The target is a site-specific DNA-methyltransferase (adenine-specific), possibly one domain of it.

Target sequence: MAEAGKYGIVYADPPWRYDMKRGNGVAEKHYPTMSMEEICALPVADLAAKDSALFLWATFPQLNEAFRVIEAWGFKYKTLAFLWLKQNRKADSWFYGMGFWTRSNAEVCLLATRGRPKRQCAGIHQFVISHIEQHSKKPDEVRDKIVRLMGDQPRVELFARQQTPGWDVWGNEVESTITMQERNK

Starting binder, a 63-residue minibinder: MTEMEKFEKLAEEKKPRNLKEVEEILDENFPGYEHIGTIPIENGVEVYDEYEDEEVKVEFAGQ

Structure prediction before any mutation:
């Protein structure tokens, strides 16, 4: 793998598989998703530098799965990096979705580490407040916050939906700048 | 049929009068769909599917 051990920063938004049906088959019409086994099998550990940080998006219903992915990718969970609080598209009021319990809003970007990566800026705030965008797009400002927090170093976005200057990218919705094959026997 | 197309048909049938009635339809038909939510608008509500980027505007009847 030509990119082995290159990245001190790994940023990912996996296409978590949801069981959101009420028995009428609508789930098979949703965005492409991956099983837990497929996500865990990605050779992310091979991309990551000895001292590296993982920034991983998750929703709360999939939080347990996110911790399993962190472990499978060879990282140790540390803390919350960012809490995304969603404003409606057309107003500063909160977007509330139809959760099973409370009306849902927040998404989390978890911080995990490998080795001993060092913080380069102490003043990066945890709250990210922004308007929702189409296709569950994550706020663009988070990439800049990550770079300020960790410093300017090789960085890759997994499951990327756009090219971003300074980032290598991998995903089904972008022209990938790296290759990555599942860890299979 | 998309979730928003399904919701539009339900709203035409049930004619919800306020936000609470819209949410009752959503809770019954789309439980746990965190990506589907409501956005208040003038004289009604917009139901929005964040994944599909689709919406249905519901104007409240009898106003």
């Amino acid at each position: 793998m030509a990119e082995a051990g290159k990245y001190g920063i790994v940023y990912a938004d996996p296409p978590w598989r949801y069981d959101m049906k009420r028995g009428n088959g609508v789930a098979e019409k949703h965005y492409p998703t991956m099983s837990m086994e497929e996500i865990c099998a990605l050779p992310v550990a091979d991309l990551a530098a000895k001292d590296s940080a993982l920034f991983l998006w998750a929703t709360f219903p999939q939080l347990n799965e996110a911790f399993r992915v962190i472990e499978a990718w060879g990282f140790k969970y540390k803390t919350l990096a960012f809490l995304w609080l969603k404003q409606n598209r057309k107003a500063d009021s909160w977007f509330y979705g139809m959760g099973f319990w409370t009306r849902s809003n927040a998404e989390v970007c978890l911080l995990a580490t490998r080795g001993r990566p060092k913080r380069q800026c102490a003043g990066i705030h945890q709250f990210v407040i922004s308007h929702i965008e189409q296709h569950s797009k994550k706020p663009d400002e988070v990439r800049d916050k990550i770079v300020r927090l960790m410093g300017d170093q090789p960085r890759v976005e997994l499951f990327a939906r756009q090219q971003t200057p300074g980032w290598d990218v991998w995903g089904n919705e972008v022209e990938s700048t790296i290759t990555m094959q599942e860890r299979n026997k | 049929m998309t979730e928003m197309e399904k919701f539009e048909k339900l709203a035409e049938e049930k004619k919800p009068r306020n936000l609470k009635e819209v949410e009752e339809i959503l809770d019954e038909n789309f439980p746990g769909y965190e990506h589907i939510g409501t956005i208040p608008i003038e004289n009604g509500v917009e139901v929005y599917d964040e994944y599909e980027d689709e919406e249905v505007k519901v104007e409240f009847a009898g106003q």

Structures and outcomes here are all computed: each round reports a predicted change in binding, and nothing was measured.

Round 1 makes three swaps in the starting design, G32E + Y33F + Y51Q. Here's what they do to this binder: they lower its predicted affinity, and the starting design stays the best so far. G32 and Y33 sit in the loop after helix 2, where the backbone of each hydrogen-bonds with the backbone of the target's M98; Y33 also lies against the target's M20. Y51, in a later loop, contacts the target's Y18 and S136, and its backbone bonds to H135. The model gives no reliable pose for the variant, so the new contacts are unknown and the drop can't be pinned on any one swap.

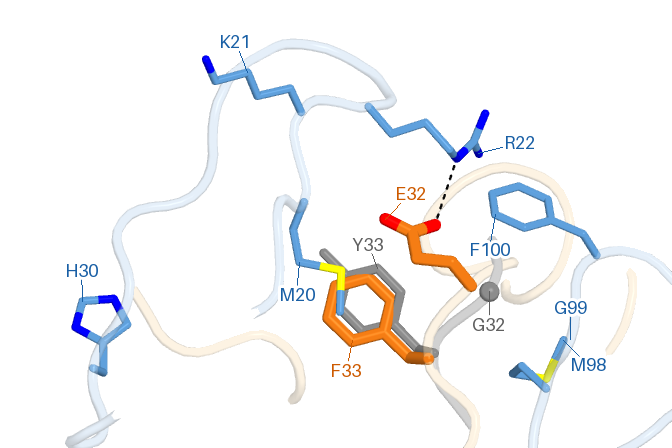
Close-up of G32E and Y33F, with the old side chains in gray, the new ones in orange and target residues including M20, M98 and F100 in blue. Only one of the repeated predictions is pictured each time, with dashes for its possible hydrogen bonds; a bond that most other predictions lack is treated as absent in the text.

Round 2 pairs I39E, on strand 1, with E50Q, in the loop after strand 2. Carrying both, the binder is predicted to form a stronger interaction than the best design so far, so both are carried forward. I39 rests on the target's N88; E39 keeps that contact and adds a side-chain hydrogen bond to the backbone of A91. E50 has a salt bridge with the target's K86 but also sits near the like-charged E107. Q50 gives up the salt bridge, touches I132 and S136, and bonds through its side chain to the backbone of E133. A plausible reason is that both new side chains find polar partners in the target's backbone, though the two gains can't be separated.

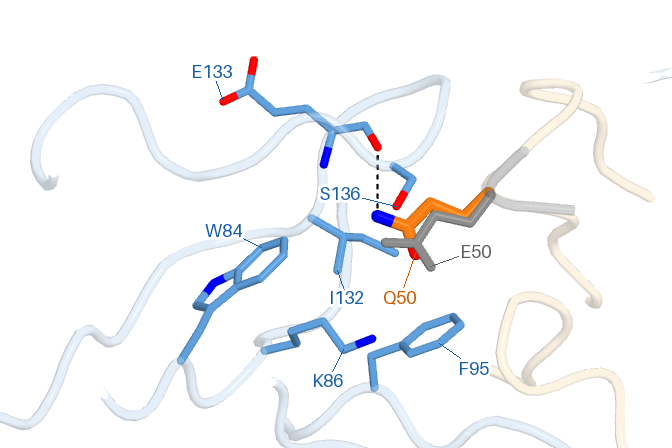
Close-up of E50Q beside the target's K86, I132, E133 and S136.

Round 3 tries E23N, on helix 2, with Y33K, in the loop after it. Predicted binding of the target deteriorates, and the round 2 design stays the best. E23 forms a salt bridge with the target's R103, while N23 has only slight contact with R103 and M98. K33 keeps the backbone bond to M98 that Y33 makes. The lost charge pairing at position 23 probably contributes, but K33 may also cost something.

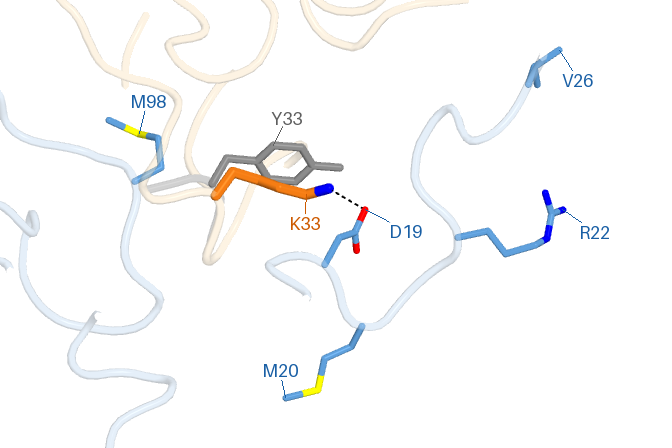
Close-up of Y33K near the target's M20, R22 and M98.

Round 4 combines E3M, on helix 1, with E55Q, on strand 3. The result is likely on par with the best design so far, which stays in place. E3 has only a light touch on the target's G25 and V26, and M3 has no lasting contact. E55 forms a salt bridge with the target's R89, which the uncharged Q55 only grazes. Losing that salt bridge seems to cost little, perhaps because R89 has other acidic partners on the binder.

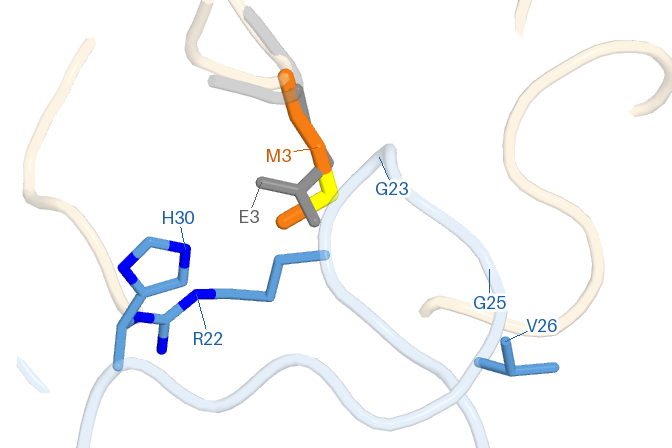
Close-up of E3M near the target's G25 and V26.

Round 5 returns to the same two positions with E3Y + E55K. Here's what the pair does to this binder: it lowers predicted affinity, so neither swap is kept. Y3 gains a contact with the target's M20. K55, however, replaces an acid facing R89 with a base close to both R89 and K90. Repulsion between like charges is the likeliest reason, since Q55 was tolerated in round 4, though Y3 isn't cleared.

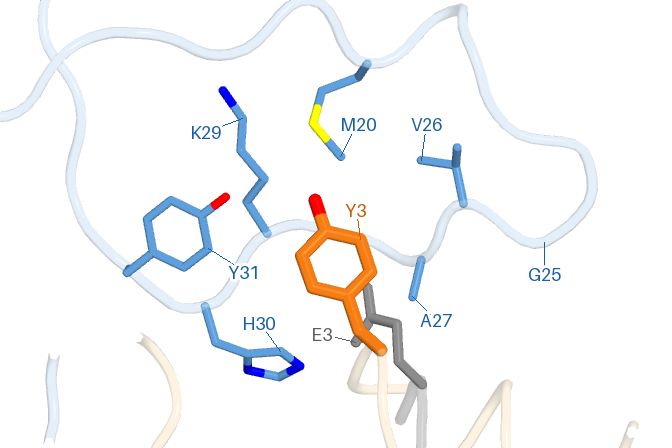
Close-up of E3Y near the target's M20, V26 and A27.

Round 6 tests E3D with E28S, on helices 1 and 2. Carrying them, the binder forms a predicted interaction that matches that of the best design so far, which is unchanged. D3 loses the light touch E3 had on G25 and V26, and position 28 has no steady contact with the target before or after. Swaps where so little is touched would be expected to change little.

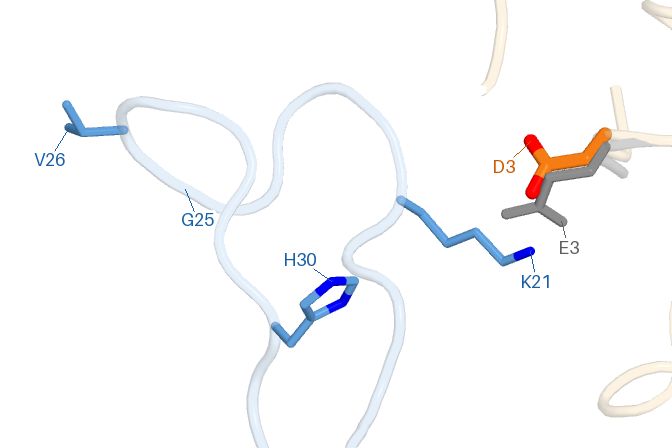
Close-up of E3D near the target's G25, V26 and H30.

Round 7 puts bases on both helices with E3K + E23R. Predicted binding deteriorates, and the best design stands. K3 rests against the target's V26, and other contacts appear nearby. At position 23, though, the salt bridge with the target's R103 gives way to an arginine facing an arginine. That like-charge clash is the probable cause, outweighing the new contacts around helix 1.

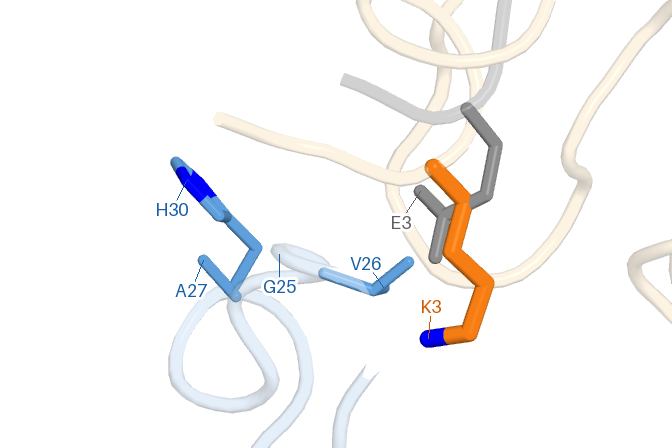
Close-up of E3K near the target's V26 and A27.

Round 8 repeats two swaps from round 1, G32E + Y51Q, now without Y33F. The variant is likely a poorer binder than the best design so far, which is retained. E32 lies against the target's F100 but loses the backbone bond to M98. Q51 keeps its backbone bond to H135 and its contact with Y31, but no longer touches S136. The lost backbone bond at position 32 may matter most, though Y51Q could share the cost.

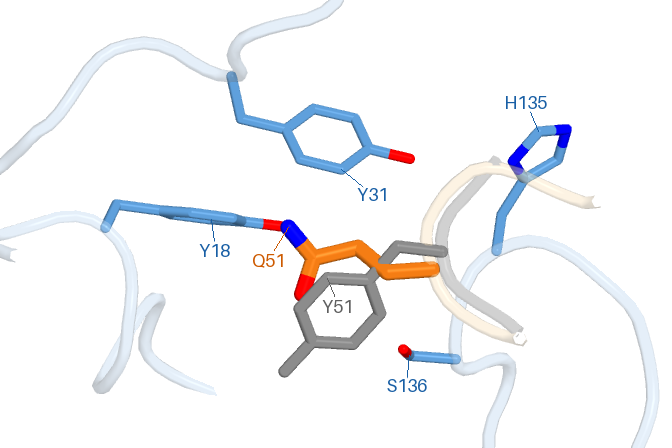
Close-up of Y51Q near the target's Y18, Y31, H135 and S136.

Round 9 keeps Y51Q and changes the other swap to G32M. Here's what this does to the binder: predicted affinity falls again, and nothing is carried forward. M32 covers the target's G99 and F100, yet the backbone bond to M98 is again missing. Q51 has backbone bonds to both Y31 and H135. Greasy contact at position 32 doesn't seem to make up for the lost backbone bond.

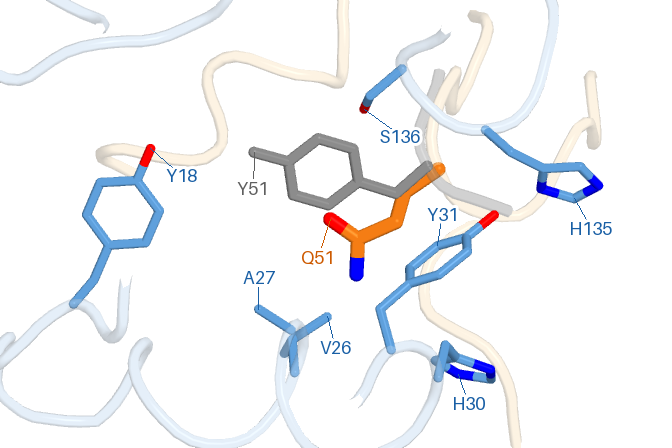
Close-up of Y51Q near the target's Y31, H135 and S136.

Round 10 tries a much smaller side chain, G32S, together with E55Q. Carrying them, the binder is predicted to interact more weakly with the target than the best design so far, which stays. S32 touches F100 but, like E32 and M32, lacks the bond to M98. Q55 again only grazes R89. Since E55Q came out level alongside E3M, suspicion falls on G32S: even a small side chain may disturb this backbone contact.

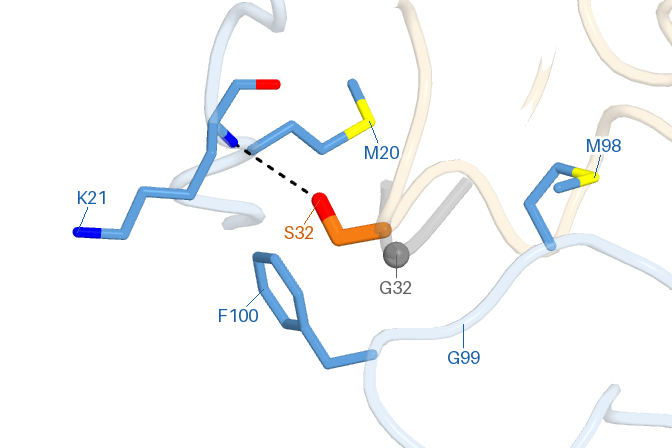
Close-up of G32S near the target's M98, G99 and F100.

Round 11 makes three swaps, I36K + Q50L + E55N. Predicted binding deteriorates sharply, and the best design is kept. In that design, I36 on strand 1 shares a backbone bond with the target's M98, Q50 bonds to the backbone of E133 and H135, and E55 pairs with R89. The variant has no trustworthy pose, so its contacts can't explain the size of the fall or divide it among the swaps.

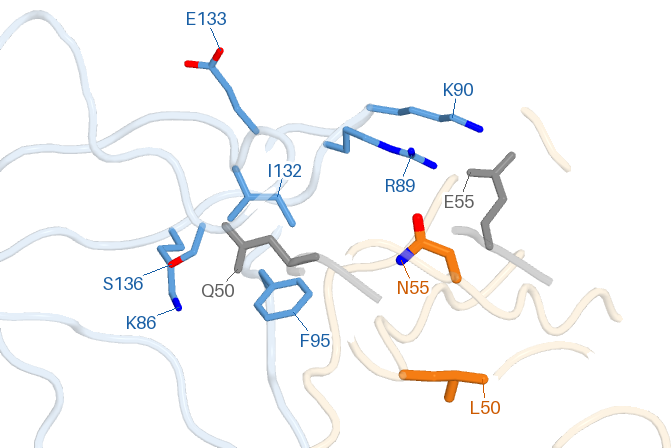
Close-up of Q50L and E55N, laid onto the earlier design's pose, near the target's K86, R89, I132 and E133.

Round 12 makes three conservative swaps: F30I at the end of helix 2, I36V on strand 1 and E52D in the loop before strand 3. Together they likely make a poorer binder than the best design so far, which holds its place. I30 grazes the target's M98 as F30 did, V36 keeps its backbone bond there, and D52 keeps the hydrogen bond to H30. The losses lie elsewhere: E23 drops its salt bridge with R103, and G32 its backbone bond with M98. The local contacts don't show which swap is responsible.

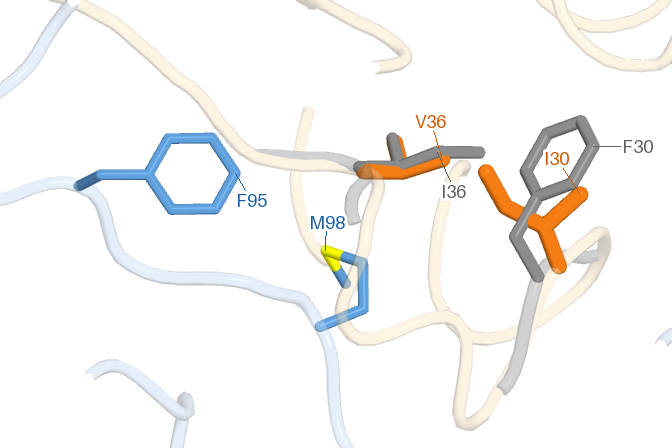
Close-up of F30I and I36V near the target's F95 and M98.

Round 13 brings together E3V, E28F and E55K. Here's what they do to this binder: they lower its predicted affinity, and none is adopted. V3 rests on the target's A27 and F28 on N24, both new contacts. K55 again sits close to R89 and K90, and the binder's E46 loses its salt bridge with K90. As in round 5, like charges around K55 are the likely problem, despite the added contacts on the helices.

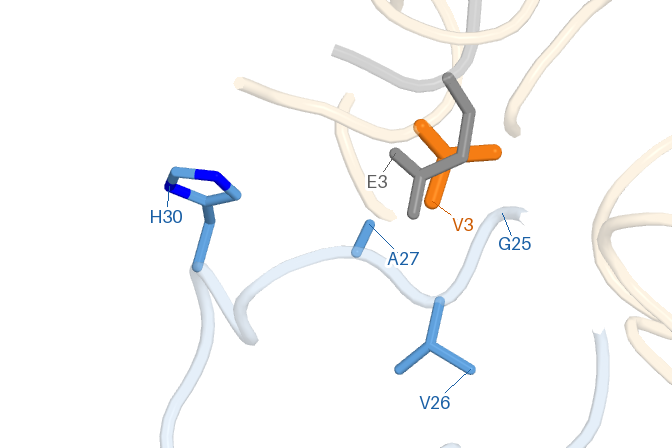
Close-up of E3V near the target's G25, V26 and A27.

Round 14 tries E3R + E28V on the two helices. Carrying them, the binder is expected to match the best design so far, which remains. R3 forms a salt bridge with the target's own E28, while the binder's V28 makes no steady contact. Elsewhere, the binder's E52 loses its hydrogen bond to H30. A salt bridge at this edge seems to add little overall.

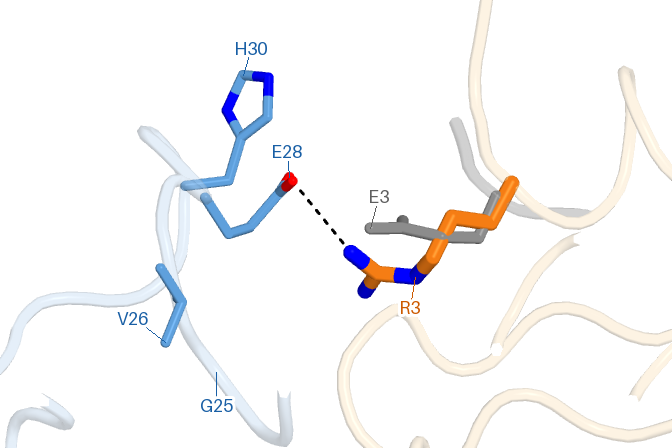
Close-up of E3R near the target's V26, E28 and H30.

Round 15 swaps three loop and strand residues, P31L + E52L + E55Y. Predicted binding of the target improves, and all three are carried forward. L31 stays against the target's F100, as P31 was. L52 trades a hydrogen bond with H30 for contact with H30 and Y31, and Y55 gives up the salt bridge with R89 for a light touch. Greasy leucine beside aromatic rings is a reasonable explanation, but no variant isolates any of the three.

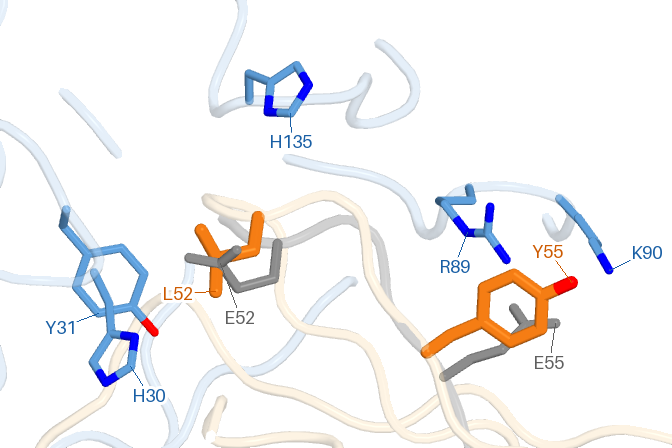
Close-up of E52L and E55Y near the target's H30, Y31 and R89.

Round 16 adds D27L + N29H, both on helix 2. The variant is likely a better binder than the best design so far, and both swaps are kept. D27 forms a salt bridge with the target's R103; L27 instead lies against M98 and R103. Position 29 has no steady contact before or after. Burying a greasy side chain against M98 may be worth more than the salt bridge, though H29 can't be ruled out as a contributor.

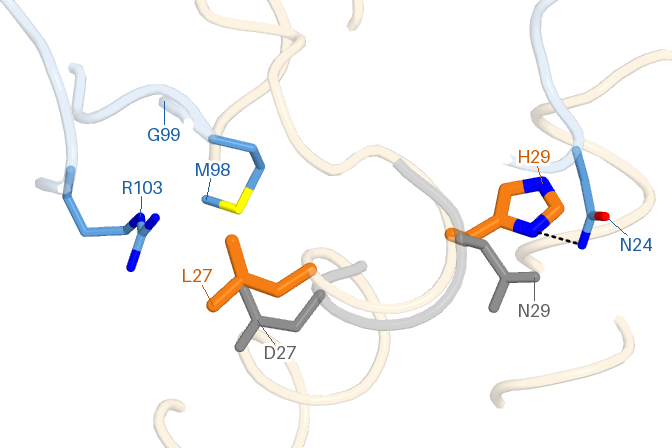
Close-up of D27L and N29H near the target's M98 and R103.

The best design overall is the one from round 16, predicted to bind far better than the start. It carries I39E, E50Q, P31L, E52L, E55Y, D27L and N29H.

Final binder: MTEMEKFEKLAEEKKPRNLKEVEEILLEHFLGYEHIGTEPIENGVEVYDQYLDEYVKVEFAGQ

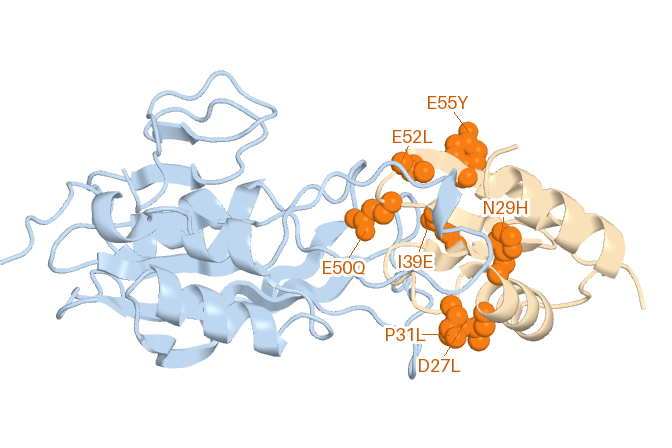
The whole final complex, with the target in pale blue, the binder in pale orange and the side chains that differ from the start as orange spheres.

What the predictions favor is a binder built around the target's M98. G32, Y33 and I36 all meet its backbone, and L26 and L27 cover its side chain. Position 32 is best left as glycine: glutamate, methionine and serine all fared worse there, though always in company. Y33, I36 and Y51 also look worth keeping, with the same caution.

Around that core, the target wants greasy side chains at 31 and 52, facing F100 and H30, and polar ones at 39 and 50 that can bond to exposed backbone. Near R89, K90 and R103, basic side chains are the thing to avoid: K55 and R23 appear only in weaker variants. An acid isn't essential at every such spot, since the final design does without one at 27 and 55, but E46 still pairs with R89 and K90. Position 3 tolerates methionine, aspartate and arginine without visible gain, so it offers little to work with.